Researcher: The target is a DUF4259 domain-containing protein from Actinomycetes.

Target sequence: MGTWGTGPFDSDTAEDFLDELEERPASQRVAVIENTFRAAIEAAGSPNAPVLPEEVVAAAAVVAANVPAGSSFSWNEEYPDITEWLMKPIMPDLALTAIRALEMTLPADGWFWRSWVDAGEREEAQATIDSLRSVLRLVGES

Starting binder: SVPEEDLERLIREAVALYEEAKRTGDPKVRRKLYKLVKHFFRDNGFSFKAYRRVRKEMIAMLKRGAPASELEALLRRYLQ

Folding the sequences together gives this model.
Amino acid sequence: MGTWGTGPFDSDTAEDFLDELEERPASQRVAVIENTFRAAIEAAGSPNAPVLPEEVVAAAAVVAANVPAGSSFSWNEEYPDITEWLMKPIMPDLALTAIRALEMTLPADGWFWRSWVDAGEREEAQATIDSLRSVLRLVGES
Amino acid sequence: SVPEEDLERLIREAVALYEEAKRTGDPKVRRKLYKLVKHFFRDNGFSFKAYRRVRKEMIAMLKRGAPASELEALLRRYLQ
Repeated sequence: MGTWGTGPFDSDTAEDFLDELEERPASQRVAVIENTFRAAIEAAGSPNAPVLPEEVVAAAAVVAANVPAGSSFSWNEEYPDITEWLMKPIMPDLALTAIRALEMTLPADGWFWRSWVDAGEREEAQATIDSLRSVLRLVGES
Repeated sequence: SVPEEDLERLIREAVALYEEAKRTGDPKVRRKLYKLVKHFFRDNGFSFKAYRRVRKEMIAMLKRGAPASELEALLRRYLQ
């Protein structure tokens, strides 16, 4: 079963992740995000992964919100100050790590996508992830 | 078809957050308002697309400083 809502911040898991991230000092948030990505990469394929897919997606969306190409995504509207959450500049290695974490956590033929009841909502959620990767690729290839 | 009592509770809580958001400009208060309404839609079986439309209207209302009666009318229009 997929999440309710197609955006990166819509699930309870994503909301909890963002609440905890915002409670951290701004200087620590990149490290938390980076650790989230690395944990996902190291545990790829493991049923005991220490991070959830929704946390990986939320973390990637926060990175994207803090670069110019990703600052205007509609889902940022729920978090009006999110574009100011991370210290700049966003390093290319963080963006590349985010892309890898997304790919390892959300393979196209994986269980996460099969859990969606509505095919149209699944496609919209997939398009969301594609948009995040595109923005992150611009930063990672700079 | 939401029970009227639940809708009245939502409206009361949402109006309070809306007025505080207008008065303070605090993004955390805006997020509390959006989360309150989002969770109500989800928990009562409404679609994410319906919530997204309401969210965009709430954002527009906040930008123009609309009276809270508009928020009540908006929520009743979508949730009755």

Modeller: All structures and changes in binding here are predictions, not measurements.

Researcher: The first step makes two swaps in the binder, Arg31Gly and Tyr51Leu. Arg31, on helix 2, forms salt bridges with target Glu22 and Asp81 and rests against Tyr79. Tyr51, on helix 3, touches target Trp4 and hydrogen-bonds to Glu78. What happens?

Modeller: The modelled interaction gets much weaker, and the binder cannot be placed reliably. Glycine removes a charge and may loosen the helix, while leucine lacks tyrosine's hydroxyl. Either could be responsible.

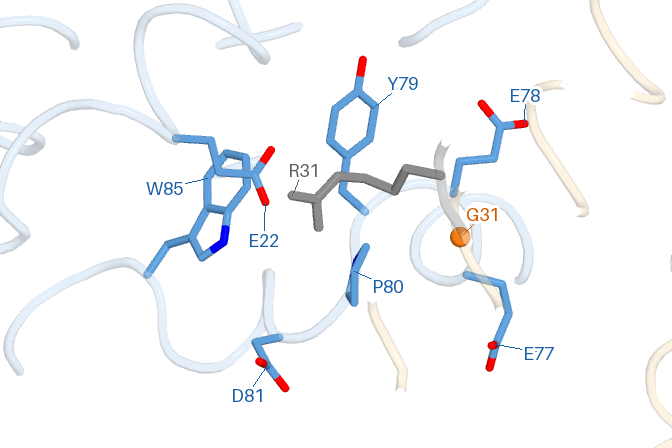
Arg31Gly near target Glu22, Tyr79 and Asp81, with the old side chain gray, the new one orange and target residues blue. Dashes in these pictures mark polar contacts in a single prediction; the text goes by what most predictions agree on, which may be fewer bonds.

Researcher: What about Arg55Tyr? This helix 3 arginine pairs with target Glu77 and Glu78.

Modeller: It is predicted to impair binding severely. Tyrosine lies against Glu78 and hydrogen-bonds to its backbone, but cannot form salt bridges. Binder Arg31 also loses Asp81, and Tyr51 loses its hydrogen bond. These acidic neighbours probably need a positive partner.

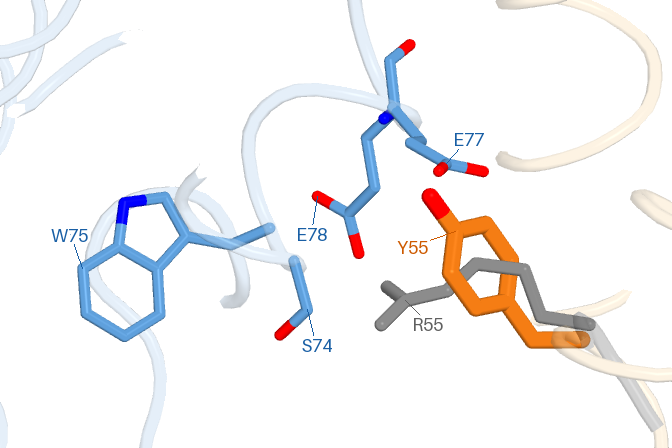
Arg55Tyr beside target Glu77 and Glu78.

Researcher: Next come Lys38Ile and Tyr51Met. Lys38, on helix 2, touches target Trp4, hydrogen-bonds to the Phe9 backbone and bridges to Glu15 and Glu78, which Tyr51 also binds.

Modeller: The pair is predicted to be strongly deleterious, with no dependable binding mode. Neither hydrophobic replacement can take over those polar bonds, which plausibly leaves Glu78 short of partners.

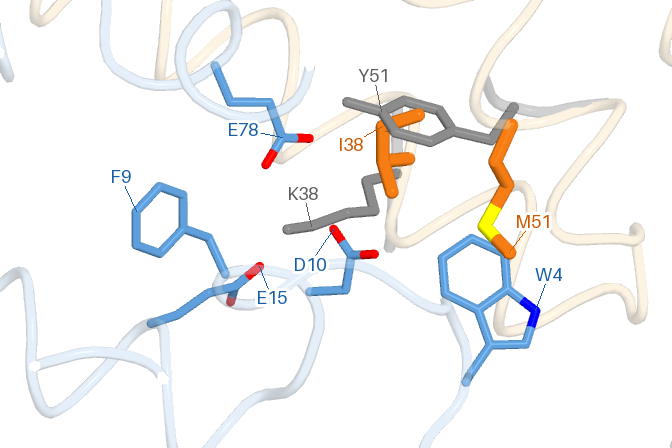
Lys38Ile and Tyr51Met laid onto the earlier pose, near target Trp4, Glu15 and Glu78.

Researcher: And Tyr51Asp with Ile59Asn? Tyr51 spans target Trp4 and Glu78, while Ile59, further along helix 3, leans on Glu77.

Modeller: Predicted binding falls sharply, and the arrangement of the complex is uncertain. Aspartate removes the ring and brings negative charge toward Glu78, a likely repulsion, though Asn59 may contribute too.

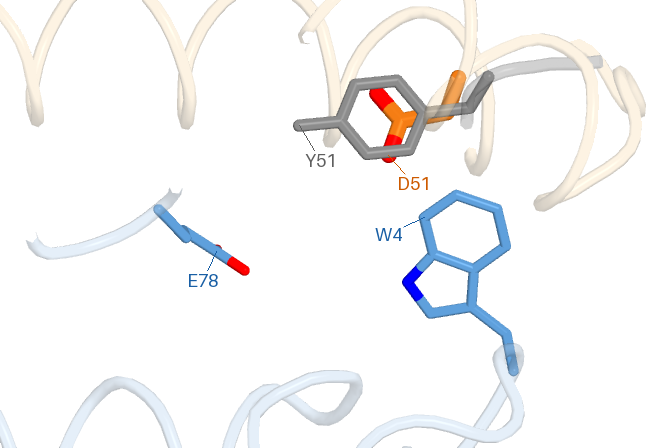
Tyr51Asp near target Trp4 and Glu78.

Researcher: How do Arg30Trp and Arg31Lys fare? On helix 2, Arg30 touches target Pro80, and Arg31 reaches Glu22, Tyr79 and Asp81.

Modeller: The modelled interaction gets stronger, and this becomes the baseline. Trp30 still meets Pro80. Lys31 keeps Glu22 and Tyr79 but trades Asp81 for Asp19, and binder Lys38 gains a salt bridge to Asp10. An aromatic ring may suit proline's surface while lysine preserves the charge pairing, but the credit cannot be divided.

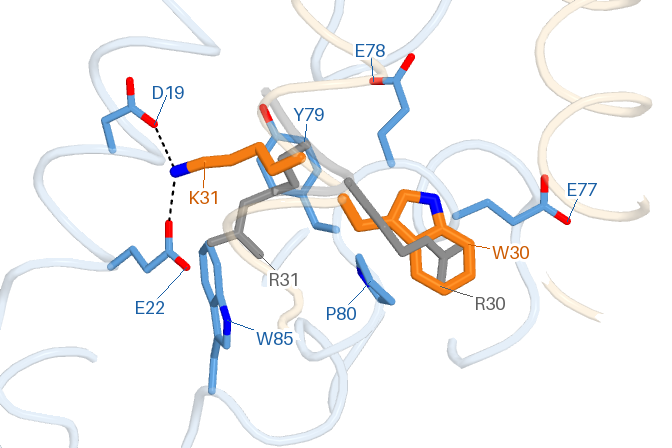
Arg30Trp and Arg31Lys near target Asp19, Glu22, Tyr79 and Pro80.

Researcher: From there, take Lys38Arg and Arg42Val. Lys38 now pairs with target Asp10, Glu15 and Glu78. Arg42, also on helix 2, lies against Trp4 and bridges to Asp12.

Modeller: Together they are predicted to impair binding greatly, leaving no trustworthy pose. Valine cannot pair with Asp12, and arginine's broad tip may fit poorly where lysine's compact one sits.

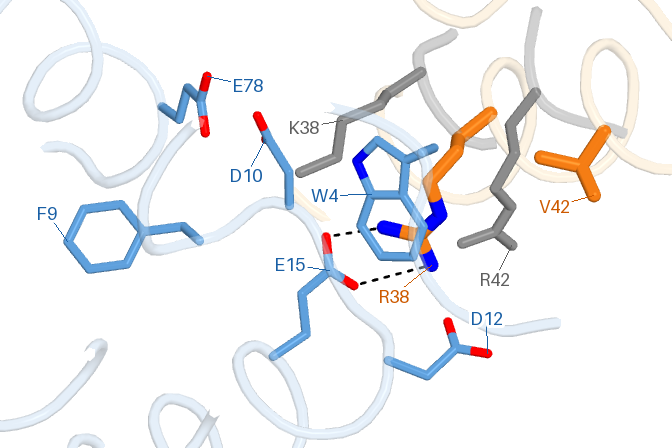
Lys38Arg and Arg42Val near target Trp4, Asp10, Asp12 and Glu15.

Researcher: What does Phe48Trp do? This helix 3 phenylalanine contacts target Trp4, Gly5 and Asp10.

Modeller: It is predicted to be deleterious. Tryptophan keeps Trp4 and Gly5 but touches Thr6 instead of Asp10. The larger ring perhaps sits less comfortably against this loop.

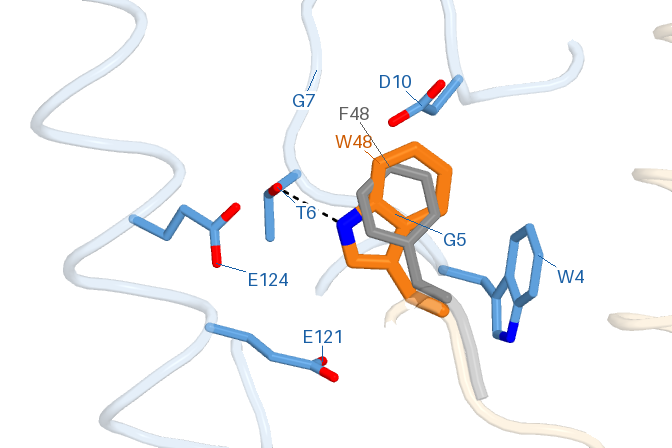
Phe48Trp beside target Trp4, Gly5, Thr6 and Asp10.

Researcher: Consider Pro27Thr with Lys38Pro. Pro27, early in helix 2, touches target Pro80 and Asp81. Lys38 holds its acidic cluster and the Phe9 backbone.

Modeller: The modelled interaction gets far weaker, without a credible docking position. Proline at 38 removes the charge and probably distorts the helix, so little can be inferred about Thr27.

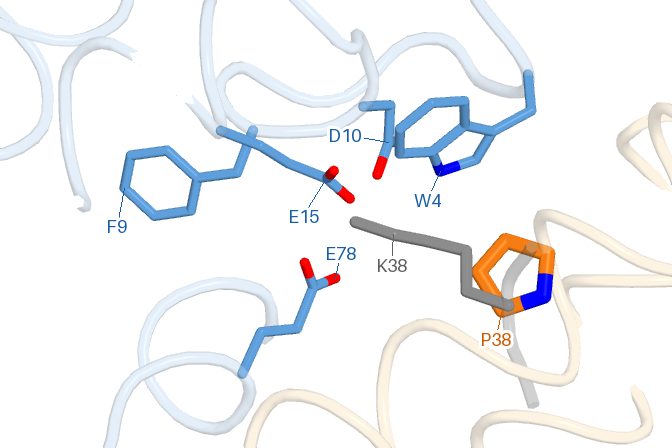
Lys38Pro near target Phe9, Asp10, Glu15 and Glu78.

Researcher: Then Lys38Glu and Phe41Tyr? Both original helix 2 residues touch target Trp4, and Lys38 also has its salt bridges.

Modeller: A large loss of binding is predicted, and the binder's placement is unresolved. Glutamate would face Asp10, Glu15 and Glu78, likely turning attraction into repulsion. Any effect of tyrosine's hydroxyl is obscured.

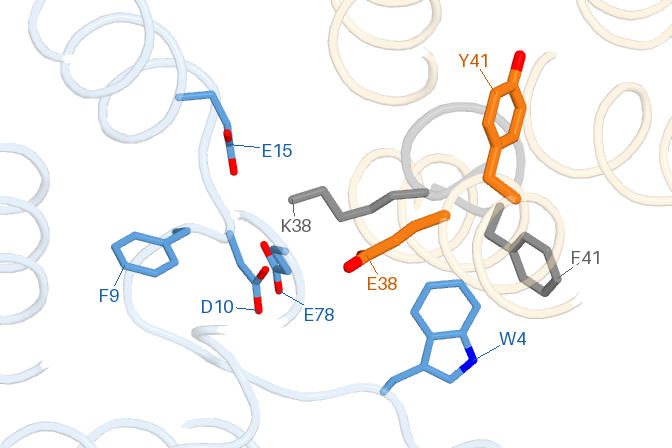
Lys38Glu and Phe41Tyr near target Trp4, Asp10, Glu15 and Glu78.

Researcher: What about Arg42Tyr alone, replacing the arginine that meets target Trp4 and Asp12?

Modeller: This swap is predicted to be highly deleterious. Tyrosine still touches Trp4, but the Asp12 salt bridge disappears. Binder Phe46 loses its backbone hydrogen bond to Trp4, and Tyr51 loses contact with that residue, although Arg55 regains a bridge to Glu77. Arg42 seems to supply charge while helping its neighbours settle around Trp4.

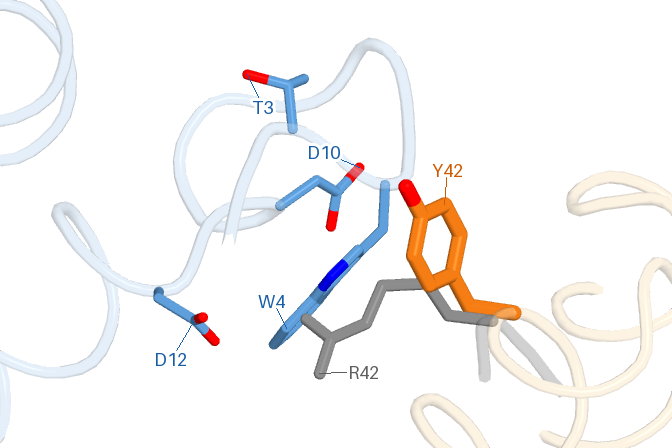
Arg42Tyr beside target Trp4 and Asp12.

Researcher: Now Arg42Lys with Ser47Arg. Arg42 has those same partners, while Ser47, in the binder loop before helix 3, only grazes target Trp4.

Modeller: The modelled interaction gets weaker. Yet Lys42 keeps both Trp4 and Asp12, Arg47 adds salt bridges to target Asp118 and Glu121, and binder Lys38 nestles against Asp10. The contacts don't explain the loss.

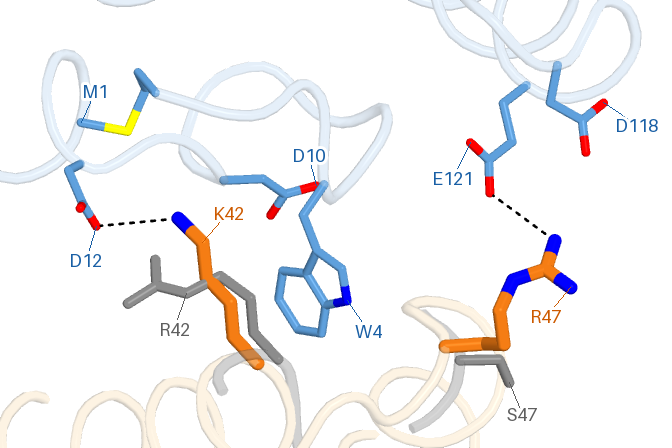
Arg42Lys and Ser47Arg near target Trp4, Asp12, Asp118 and Glu121.

Researcher: And Lys35Arg? This helix 2 lysine lies along target Glu15 and pairs with Asp19.

Modeller: It is predicted to improve binding and is carried into the baseline. Arginine retains both contacts and adds hydrogen bonds to the Glu15 backbone and to Tyr79. Its branched tip offers more donors, which probably lets it link these separate parts of the target.

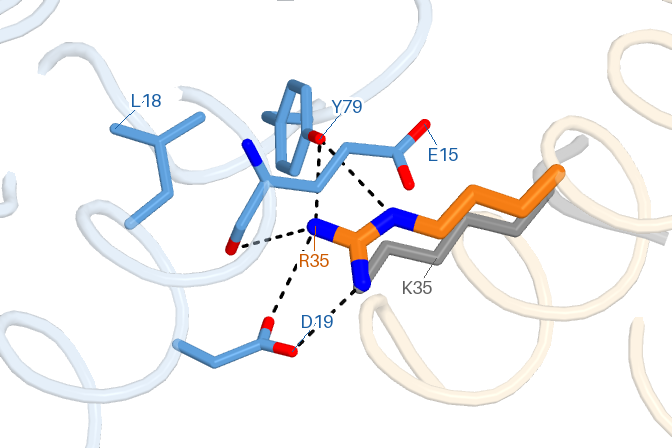
Lys35Arg near target Glu15, Asp19 and Tyr79.

Researcher: Next are Phe46Val and Ile59Ala. Phe46, in the loop, hydrogen-bonds to target Trp4 through its backbone, and Ile59 touches Glu77.

Modeller: The pair is predicted to be beneficial, so both join the baseline. Val46 keeps the backbone bond, which needs no particular side chain, and Ala59 still touches Glu77. Binder Tyr34, Lys38 and Arg55 gain contact with target Glu77, Glu78 and Trp75, respectively. Less bulk may let the helices settle closer, though neither swap is isolated.

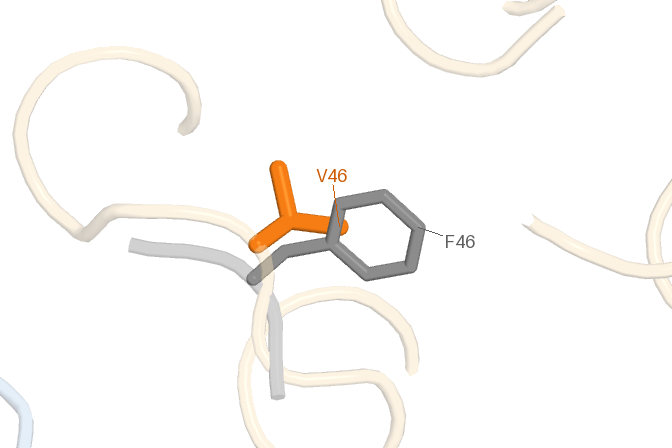
Phe46Val, with no target residue close enough to be drawn.

Researcher: What follows from Phe41Tyr with Arg42Asp? Both old side chains rest on target Trp4, and Arg42 pairs with Asp12.

Modeller: The modelled interaction gets much weaker, and no convincing complex emerges. Aspartate probably repels Asp12. Tyr41 again accompanies a charge reversal, so its own effect stays unknown.

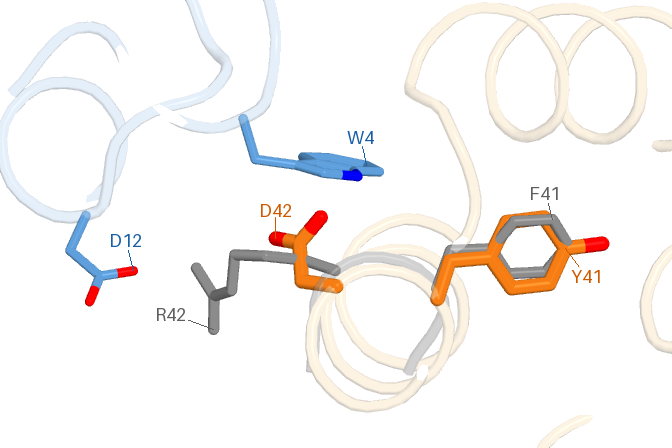
Phe41Tyr and Arg42Asp laid onto the earlier pose, near target Trp4 and Asp12.

Researcher: How about Lys38Arg with His39Met? Lys38 keeps its network around target Asp10, Glu15 and Glu78, and neighbouring His39 hydrogen-bonds to Glu15.

Modeller: They are predicted to impair binding heavily, with the pose left in doubt. Methionine gives up the hydrogen bond. Both designs with Arg38 fare badly, suggesting that charge alone is insufficient there, but each carries another swap.

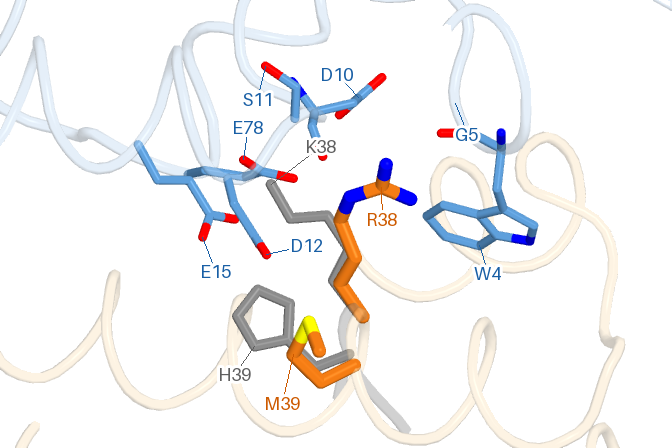
Lys38Arg and His39Met laid onto the earlier pose, near target Asp10, Glu15 and Glu78.

Researcher: And Arg42Leu with Arg55Lys? Arg42 meets target Trp4 and Asp12. Arg55 now hydrogen-bonds to Ser74, touches Trp75 and bridges to Glu77 and Glu78.

Modeller: This step is predicted to be very deleterious, and the binder finds no reliable position. Leucine forfeits the Asp12 pairing, while lysine may be unable to span all of Arg55's partners.

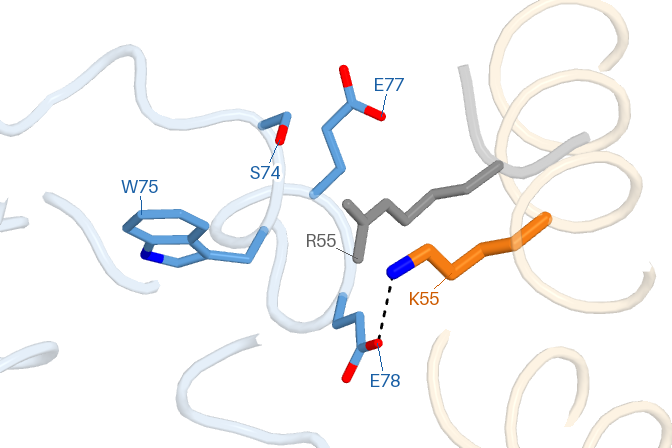
Arg55Lys near target Ser74, Trp75, Glu77 and Glu78.

Researcher: Which design is best overall?

Modeller: The one carrying Arg30Trp, Arg31Lys, Lys35Arg, Phe46Val and Ile59Ala. It is predicted to bind far better than the start, and its interface is modelled with confidence.

Final binder: SVPEEDLERLIREAVALYEEAKRTGDPKVWKKLYRLVKHFFRDNGVSFKAYRRVRKEMAAMLKRGAPASELEALLRRYLQ

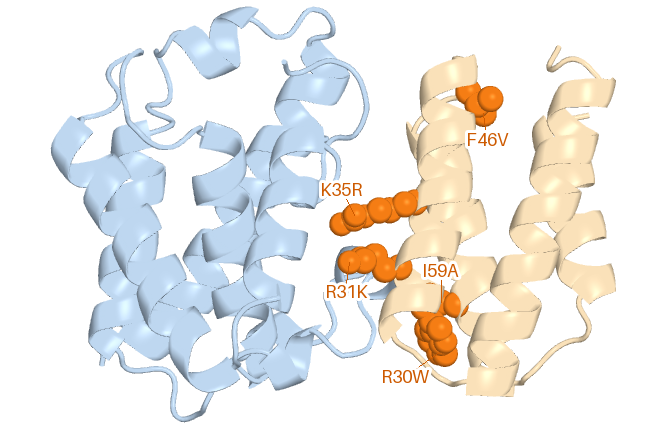
The final complex, with the target pale blue, the binder pale orange and changed side chains as orange spheres.

Researcher: What does this target want from a binder?

Modeller: The predictions favor precisely placed positive charges against its acidic surface. Binder Arg42 serves Asp12, Arg55 serves Glu77 and Glu78, and Arg35 links Glu15, Asp19 and Tyr79. Lys38 amid Asp10, Glu15 and Glu78 and Lys31 beside Asp19 and Glu22 also look suitable, although that evidence comes from paired swaps.

Around target Trp4, they favor keeping binder Phe41, Phe48 and Tyr51, with Tyr51's hydroxyl reaching Glu78, and the backbone bond from position 46. Smaller side chains at 46 and 59 work together, and Trp30 is accommodated beside target Pro80.

They argue against acidic or uncharged replacements for the central basic residues, proline in the middle of helix 2, and a larger ring at 48. Lysine and arginine should not be assumed interchangeable, and extra salt bridges do not guarantee stronger predicted binding.